# Side-chain changes in a minibinder against a phage head-tail adaptor

The target is a putative SPP1-family phage head-tail adaptor from Sphingopyxis.

Target sequence: MKPFVLDQKITLQRYTATQDEYGEEVRTWTDLGDERAKKFQGRGDERRQAAREQGTKTATFMMHSNARTRGLLVRDRIVHDGANWDITDVSDGSPQRGFLEATATRVVE

Starting binder: SHLRKIARNQIAVFAKGQNRVETEVRFKGGLIVLRLTLDKKKDTVEVVVEIKDKNFKVLGRAEQIVPVGKKFSKKDEKDIEKAWEDLFKKLGLN

Co-folded model of the target and the binder:
């Protein structure tokens, strides 16, 4: 059994949505808080995707289960190393160890 | 003109103690992103505008670093509002 080190810093964010006076949707993202996380990237494909500058990248972020992280929603996002990762799934990664996993995607420009 | 109102509302949200606020404005041709990021070590706010098309390709970007006090003040809000105005002009946004 390998020890886990939560060696990444992430910020959890949630948006509020409003409409301007012309009816256009305005989303404002603010911080829910910072967490320590372990990042698991997709196998092998990230180099090819990054070189093309198109498509998406997927990662899983493992973090401590606490009141903040248990409140995560699929409409939330993760900021990691200056990039926005849209959450697609939140699951109990290891309930007996108090961990939670969020799977998220990033659009590669 | 409506971007200026959105920017003023964003500054108000930022002034409540946020380290980063990002506002996304949808329009017919894509997305405009307005971002404020506090650097507490440098006492600066990075002000960024990005224009993206429907495929999220960046069509334009401008940025400015605004010095701020350790305690965020009304003067700092005014300086950031001026920075927004300057960046909107640079990118041809009204």
């Amino acid at each position: 059994m390998k020890p886990f080190v939560l060696d990444q810093k992430i910020t959890l964010q949630r948006y509020t949505a409003t409409q301007d006076e012309y009816g256009e949707e305005v989303r404002t993202w603010t911080d829910l808080g910072d967490e320590r996380a372990k990042k698991f990237q997709g196998r092998g494909d990230e180099r090819r995707q990054a070189a093309r500058e198109q498509g998406t990248k997927t990662a899983t972020f493992m973090m401590h289960s606490n009141a903040r992280t248990r409140g995560l929603l699929v409409r939330d996002r993760i900021v990691h190393d200056g990039a926005n990762w849209d959450i697609t799934d939140v699951s109990d990664g290891s309930p007996q160890r108090g961990f939670l996993e969020a799977t998220a995607t990033r659009v590669v420009e | 003109s409506h971007l200026r109102k959105i920017a003023r509302n964003q500054i108000a949200v930022f002034a409540k103690g946020q380290n980063r606020v990002e506002t996304e404005v949808r329009f017919k041709g894509g997305l405009i992103v307005l971002r404020l990021t506090l650097d507490k070590k440098k006492d600066t706010v990075e002000v960024v505008v990005e224009i993206k098309d429907k495929n999220f390709k960046v069509l334009g970007r401008a940025e400015q670093i605004v010095p701020v006090g350790k305690k965020f003040s009304k003067k700092d809000e005014k300086d950031i509002e001026k920075a927004w105005e300057d960046l909107f002009k640079k990118l041809g946004l009204n």

All structures and binding outcomes here come from computation, and none from experiment.

## 1. H2D/Q18M/F27Q

The starting binder is the first template, the design against which a candidate is judged. Its H2 packs against target D20 and Y22, Q18 rests on target T30 and hydrogen-bonds to the D31 backbone, and F27 has no steady partner. H2D/Q18M/F27Q is a large predicted loss for binding. No reliable docking emerges. Aspartate may repel target D20, and methionine cannot replace glutamine's hydrogen bond.

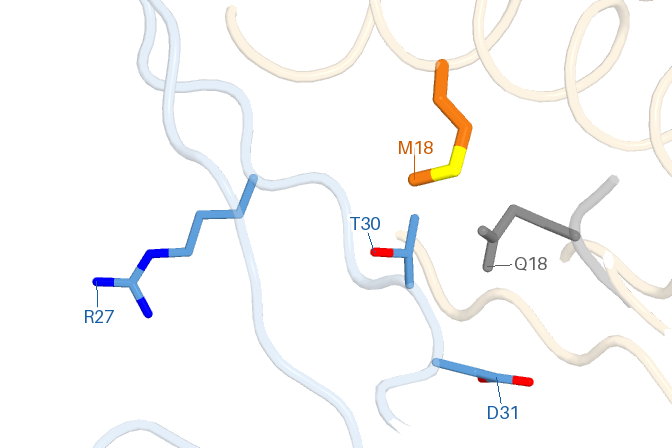
Q18M, overlaid on the template's pose near target R27, T30 and D31, with the old side chain gray, the new one orange and target residues blue. In every panel, a dashed line is a polar contact in that particular model; the text follows the consensus of the predictions, so the two can differ.

## 2. I6M/V58L

Binder I6, in the first helix, packs against target V26, while loop residue V58 grazes target E109. The computed verdict on I6M/V58L is detrimental. M6 keeps V26 and also reaches target D20, and L58 stays peripheral. Flexible methionine may fit less snugly than branched isoleucine.

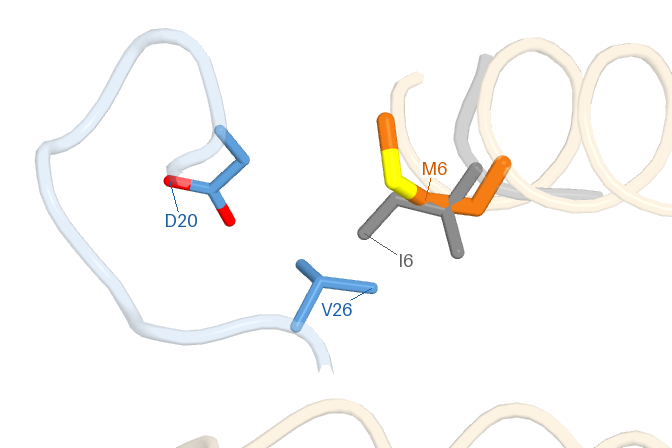
I6M with target D20 and V26.

## 3. Q18L/R26L

Binder Q18 bonds to the target D31 backbone, and R26, in the first strand, lies near the like charge of target R27. With Q18L/R26L in the sequence, predicted affinity is lower. L26 gains packing and a backbone hydrogen bond with target E25, but L18 loses D31 and binder E22 loses target N84. The missing polar contacts may outweigh the relief of repulsion.

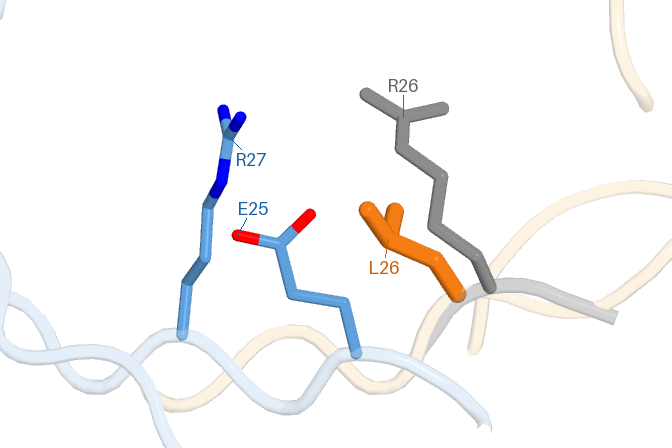
R26L with target E25 and R27.

## 4. V13N/V21L/T23Y

Binder V13 brushes target T30, V21 packs against it, and T23 hydrogen-bonds to target T28. V13N/V21L/T23Y is a large modelled loss, leaving no dependable pose. Valine and threonine both favor strand geometry, and bulkier replacements may crowd the target's threonines.

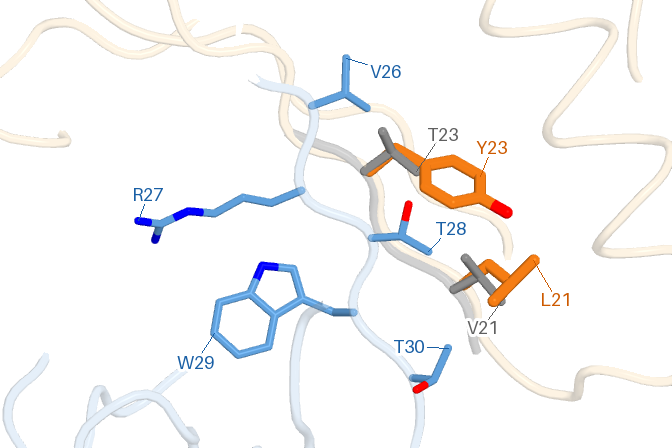
T23Y and V21L with target V26 through T30.

## 5. V21L/K52Y

Binder V21 sits against target T30, and K52, in the third strand, grazes target E109. The predicted verdict on V21L/K52Y is detrimental. L21 touches both T28 and T30, but binder R20 leaves target V79, and Y52 finds no partner. Leucine may displace the strand. Since this candidate still docks, V21L alone probably does not explain the previous collapse.

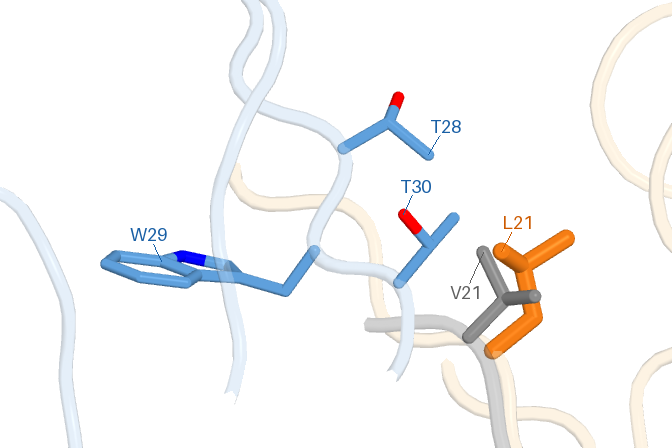
V21L with target T28, W29 and T30.

## 6. V21R/V25A/F56V

Besides V21 on target T30, this candidate changes binder V25, lightly touching target E25 and V26, and F56, grazing target V107. Once V21R/V25A/F56V is present, expected affinity is far lower. The binder has no well-defined placement. A long, charged arginine plausibly suits the T30 site poorly, though both other changes also remove nonpolar surface.

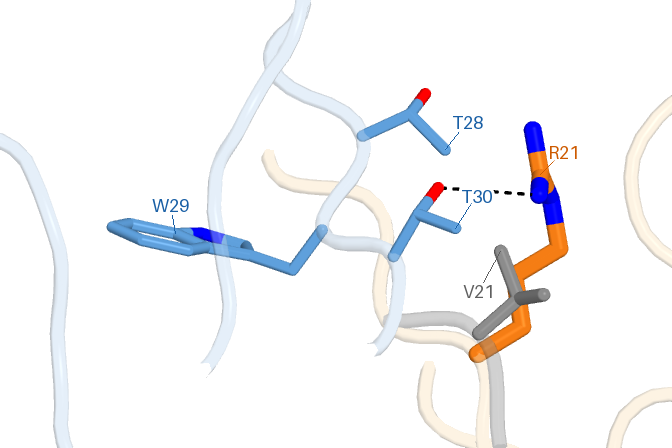
V21R with target T28, W29 and T30.

## 7. Q18R/E24Q

Binder Q18 contacts target T30 and D31. Binder E24 pairs its backbone with target R27, packs and hydrogen-bonds against W29, and forms a salt bridge with R77. Q18R/E24Q is a predicted loss. Q24 keeps all of this except the salt bridge, suggesting that the charge matters. However, R18 also trades its D31 bond for one to T30, and binder E22 loses target N84.

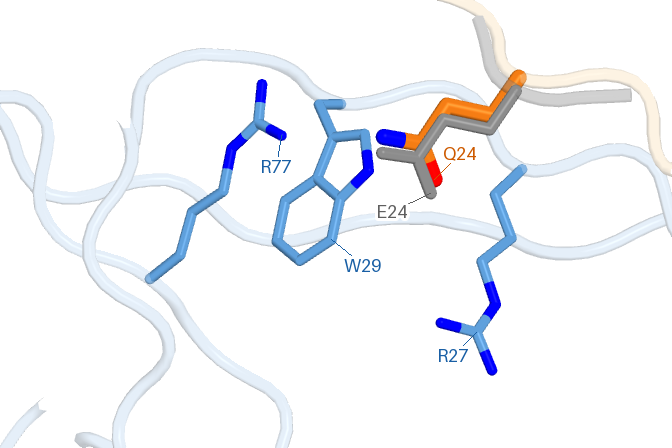
E24Q with target R27, W29 and R77.

## 8. S1V/V13R

Binder S1 has no lasting contact, and helical V13 only skims target T30. The modelled verdict on S1V/V13R is strongly detrimental. V1 grazes target D20 and Y22, while R13 hydrogen-bonds to target T16 and packs against T28. These added contacts do not explain the decline.

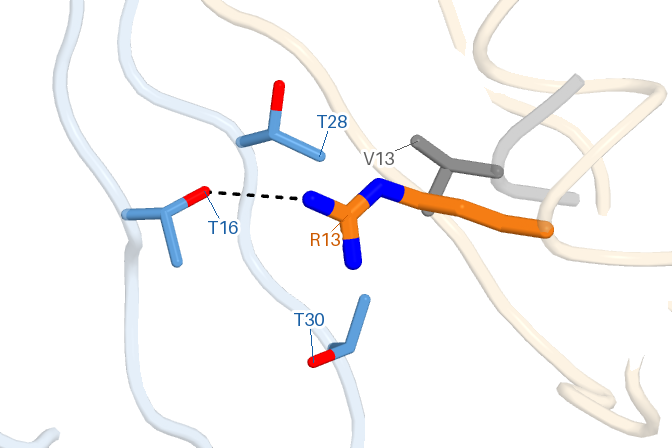
V13R with target T16, T28 and T30.

## 9. S1R/E22D/R26K

Binder E22 pairs its backbone with target W29, bridges to R77 and hydrogen-bonds to N84. Binder S1 is free, and R26 neighbors target R27. With S1R/E22D/R26K, computed affinity is lower. R1 stays free and K26 gains a backbone bond to target E25. D22 retains W29 and R77 but seems too short to reach N84, and binder R20 loses target V79.

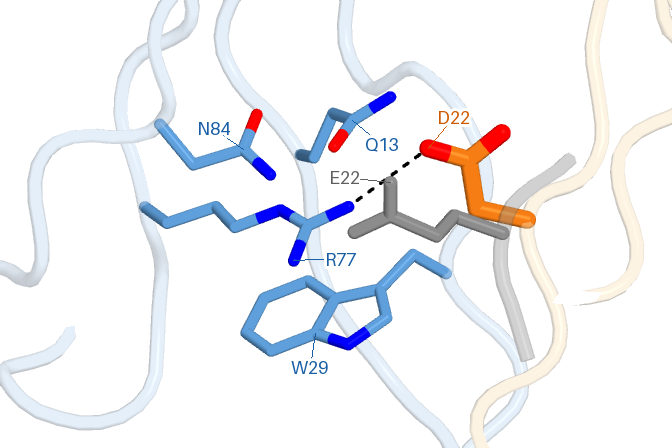
E22D with target Q13, W29, R77 and N84.

## 10. I6L/F56I/V58L

Binder I6 lies on target V26, while F56 and V58 skim target V107 and E109. I6L/F56I/V58L is an expected loss for binding. L6 still meets V26, but both loop contacts vanish. Either isoleucine's shape or the loop may matter, and V58L, shared with candidate 2, could contribute to both declines.

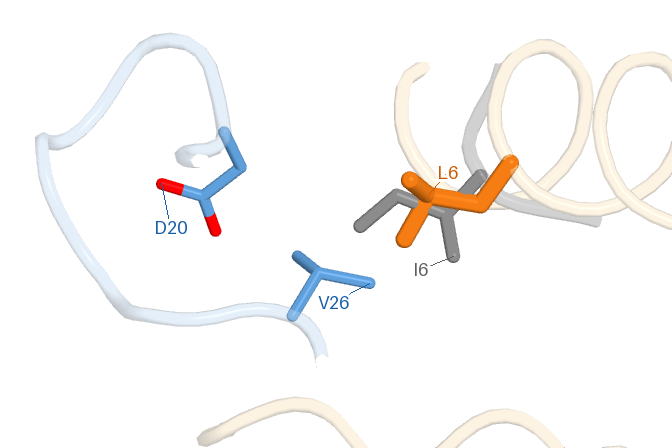
I6L with target D20 and V26.

## 11. R20Y/T23R/R26L

Binder R20 packs against target V79 near the like-charged R77, T23 bonds to target T28, and R26 neighbors target R27. The computed verdict on R20Y/T23R/R26L is strongly detrimental, with no credible docking. R26L permitted docking in candidate 3, so suspicion falls on the rigid ring at position 20 or the loss of threonine at 23.

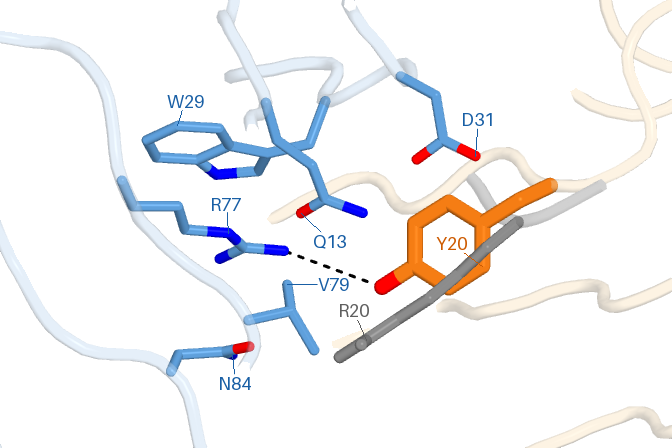
R20Y with target Q13, W29, D31, R77, V79 and N84.

## 12. I6M/T23E/V58L

Binder I6 contacts target V26, T23 bonds to target T28, and V58 brushes target E109. Once I6M/T23E/V58L is in place, predicted affinity is far lower, and the pose becomes uncertain. Candidate 2 docks and differs only by retaining T23, so T23E accounts for the further damage. The site likely needs threonine's compact shape and short-reaching hydroxyl.

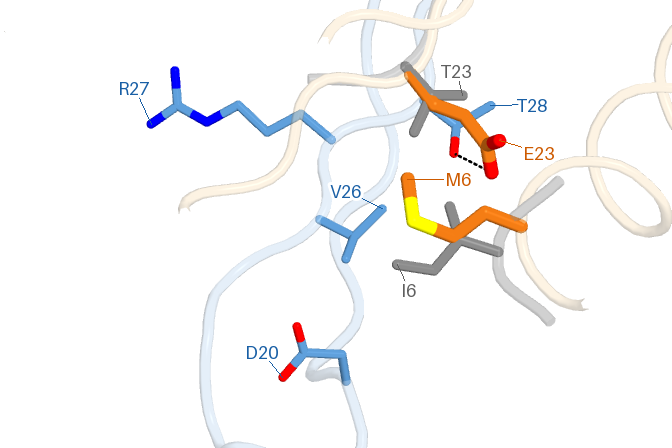
T23E and I6M with target D20, V26, R27 and T28.

## 13. V21S/E24N

Binder V21 covers target T30, and binder E24 engages target R27, W29 and R77. V21S/E24N is a large predicted loss. No trustworthy complex forms. Serine offers little packing surface and asparagine lacks glutamate's charge and reach, so two anchors may weaken together.

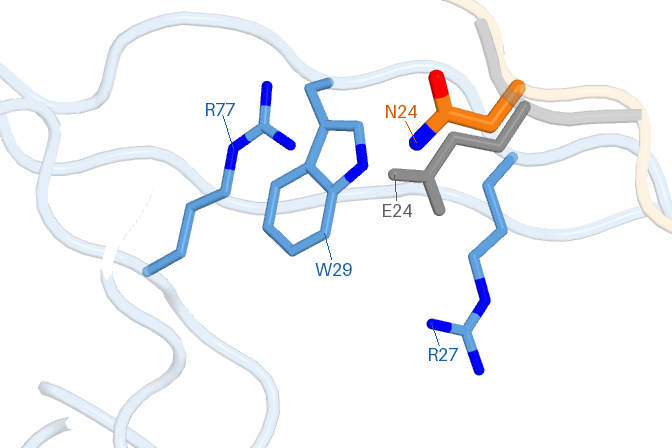
E24N with target R27, W29 and R77.

## 14. S1F/H2M/V58Y

Binder H2 packs against target D20 and Y22, S1 is unengaged, and V58 skims target E109. The modelled verdict on S1F/H2M/V58Y is inconsequential. M2 keeps D20 but loses Y22, F1 finds no partner, and Y58 remains marginal. These outlying positions appear tolerant.

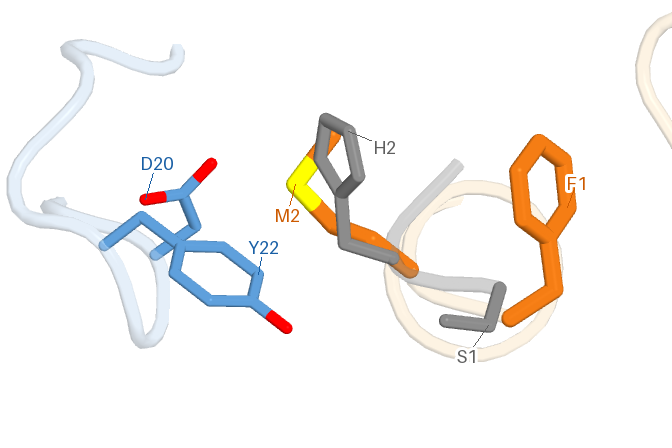
H2M and S1F with target D20 and Y22.

## 15. R26P/D79K

Binder R26 sits near positively charged target R27, and D79, in the second helix, makes no steady contact. With R26P/D79K, predicted affinity is higher, and this candidate becomes the template. P26 packs against target E24, E25 and V26, while K79 stays unengaged. Binder V25 packs against target V26, as it also does in several weaker candidates. Proline removes a repulsion and may stiffen the strand's end, although its effect is not separated from that of D79K.

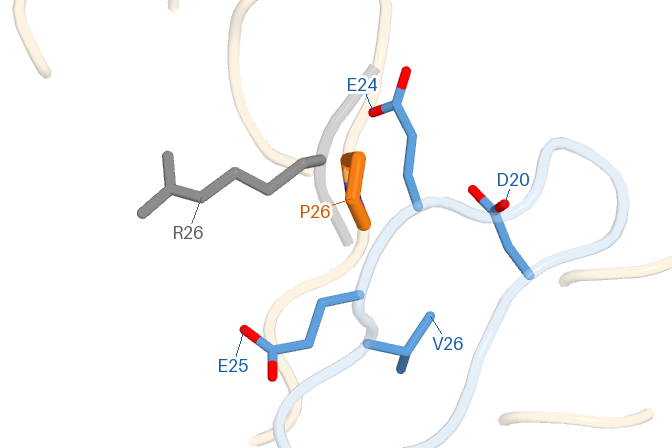
R26P with target D20, E24, E25 and V26.

## 16. E22M/T23L/F56A

In the new template, binder E22 engages target W29, R77 and N84, T23 bonds to target T28, and F56 packs against target V107. E22M/T23L/F56A is a large computed loss, without a convincing pose. Nonpolar side chains cannot supply the salt bridge or hydrogen bonds, which probably help hold the strand in register.

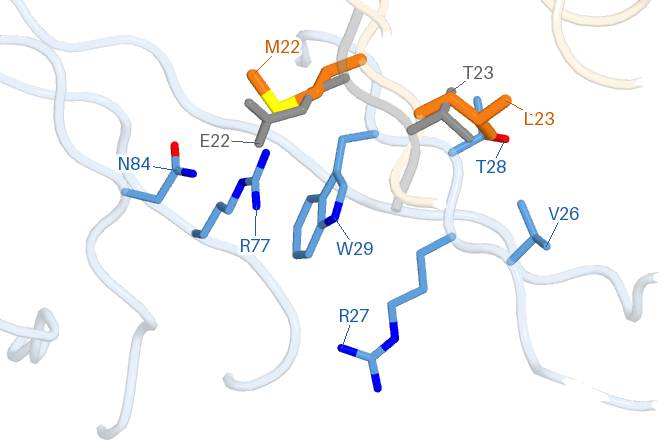
E22M and T23L with target V26, R27, T28, W29, R77 and N84.

## 17. R20H/V25F/F56W

Binder R20 now bonds to target N84 as well as packing against V79 near R77. Binder V25 and F56 rest on target V26 and V107. The predicted verdict on R20H/V25F/F56W is detrimental. H20 merely grazes target Q13 and W29 through D31, and W56 loses contact. F25 keeps V26, but binder P26 loses target E25 and V26, and binder E22 loses N84. Histidine may lack reach, and phenylalanine may lift the neighboring proline.

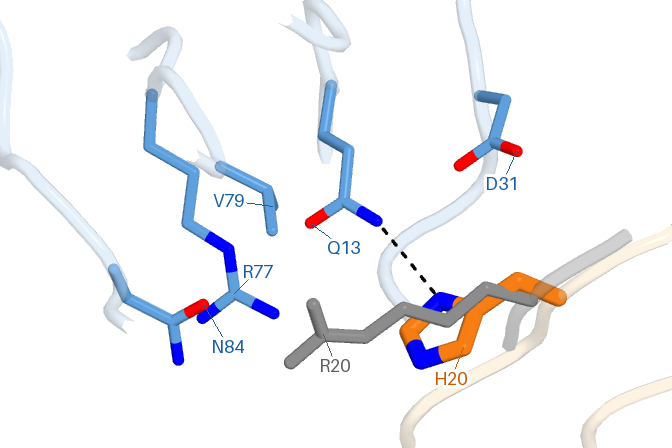
R20H with target Q13, D31, R77, V79 and N84.

## 18. V13I/I32V/E50K

Binder V13 skims target T30, while I32 and E50, in the second and third strands, have no steady partners. Once V13I/I32V/E50K is in the sequence, expected affinity is higher, and the candidate becomes the template. I13 lightly touches target T28 and T30, K50 grazes target E109, and V32 stays unengaged. Extra nonpolar surface and a charge reversal near E109 may help, but such faint contacts do not settle the cause.

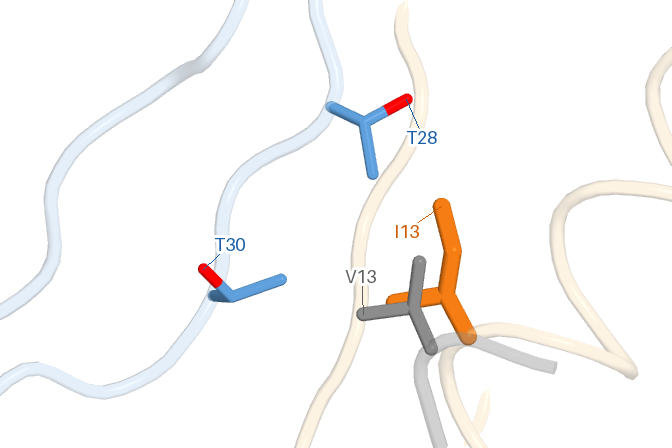
V13I with target T28 and T30.

## The best design and what the target favors

Candidate 18, carrying V13I/R26P/I32V/E50K/D79K, is the best design and is predicted to bind far better than the start.

Final binder: SHLRKIARNQIAIFAKGQNRVETEVPFKGGLVVLRLTLDKKKDTVEVVVKIKDKNFKVLGRAEQIVPVGKKFSKKDEKKIEKAWEDLFKKLGLN

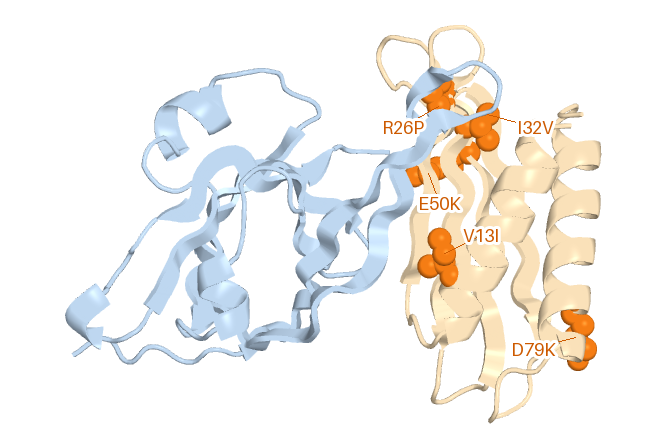
The whole final complex, with the target pale blue, the binder pale orange and the changed side chains as orange spheres.

The predictions favor a binder strand paired with target R27 and W29, with glutamates at binder positions 22 and 24 bridging to target R77. They favor compact, branched V21 and T23 against target T30 and T28. Binder Q18 supplies a hydrogen bond to the target D31 backbone, and the long R20 reaches target Q13, V79 and N84 in the final model. Nonpolar I6, V25 and P26 gather around target V26.

The models disfavor replacing T23, resizing V21, and shortening or neutralizing the glutamates, though most of this evidence comes from combined changes. The predicted gains leave that core intact and come from the margins, with proline replacing a positive charge near target R27, isoleucine beside target T28 and T30, and lysine near target E109.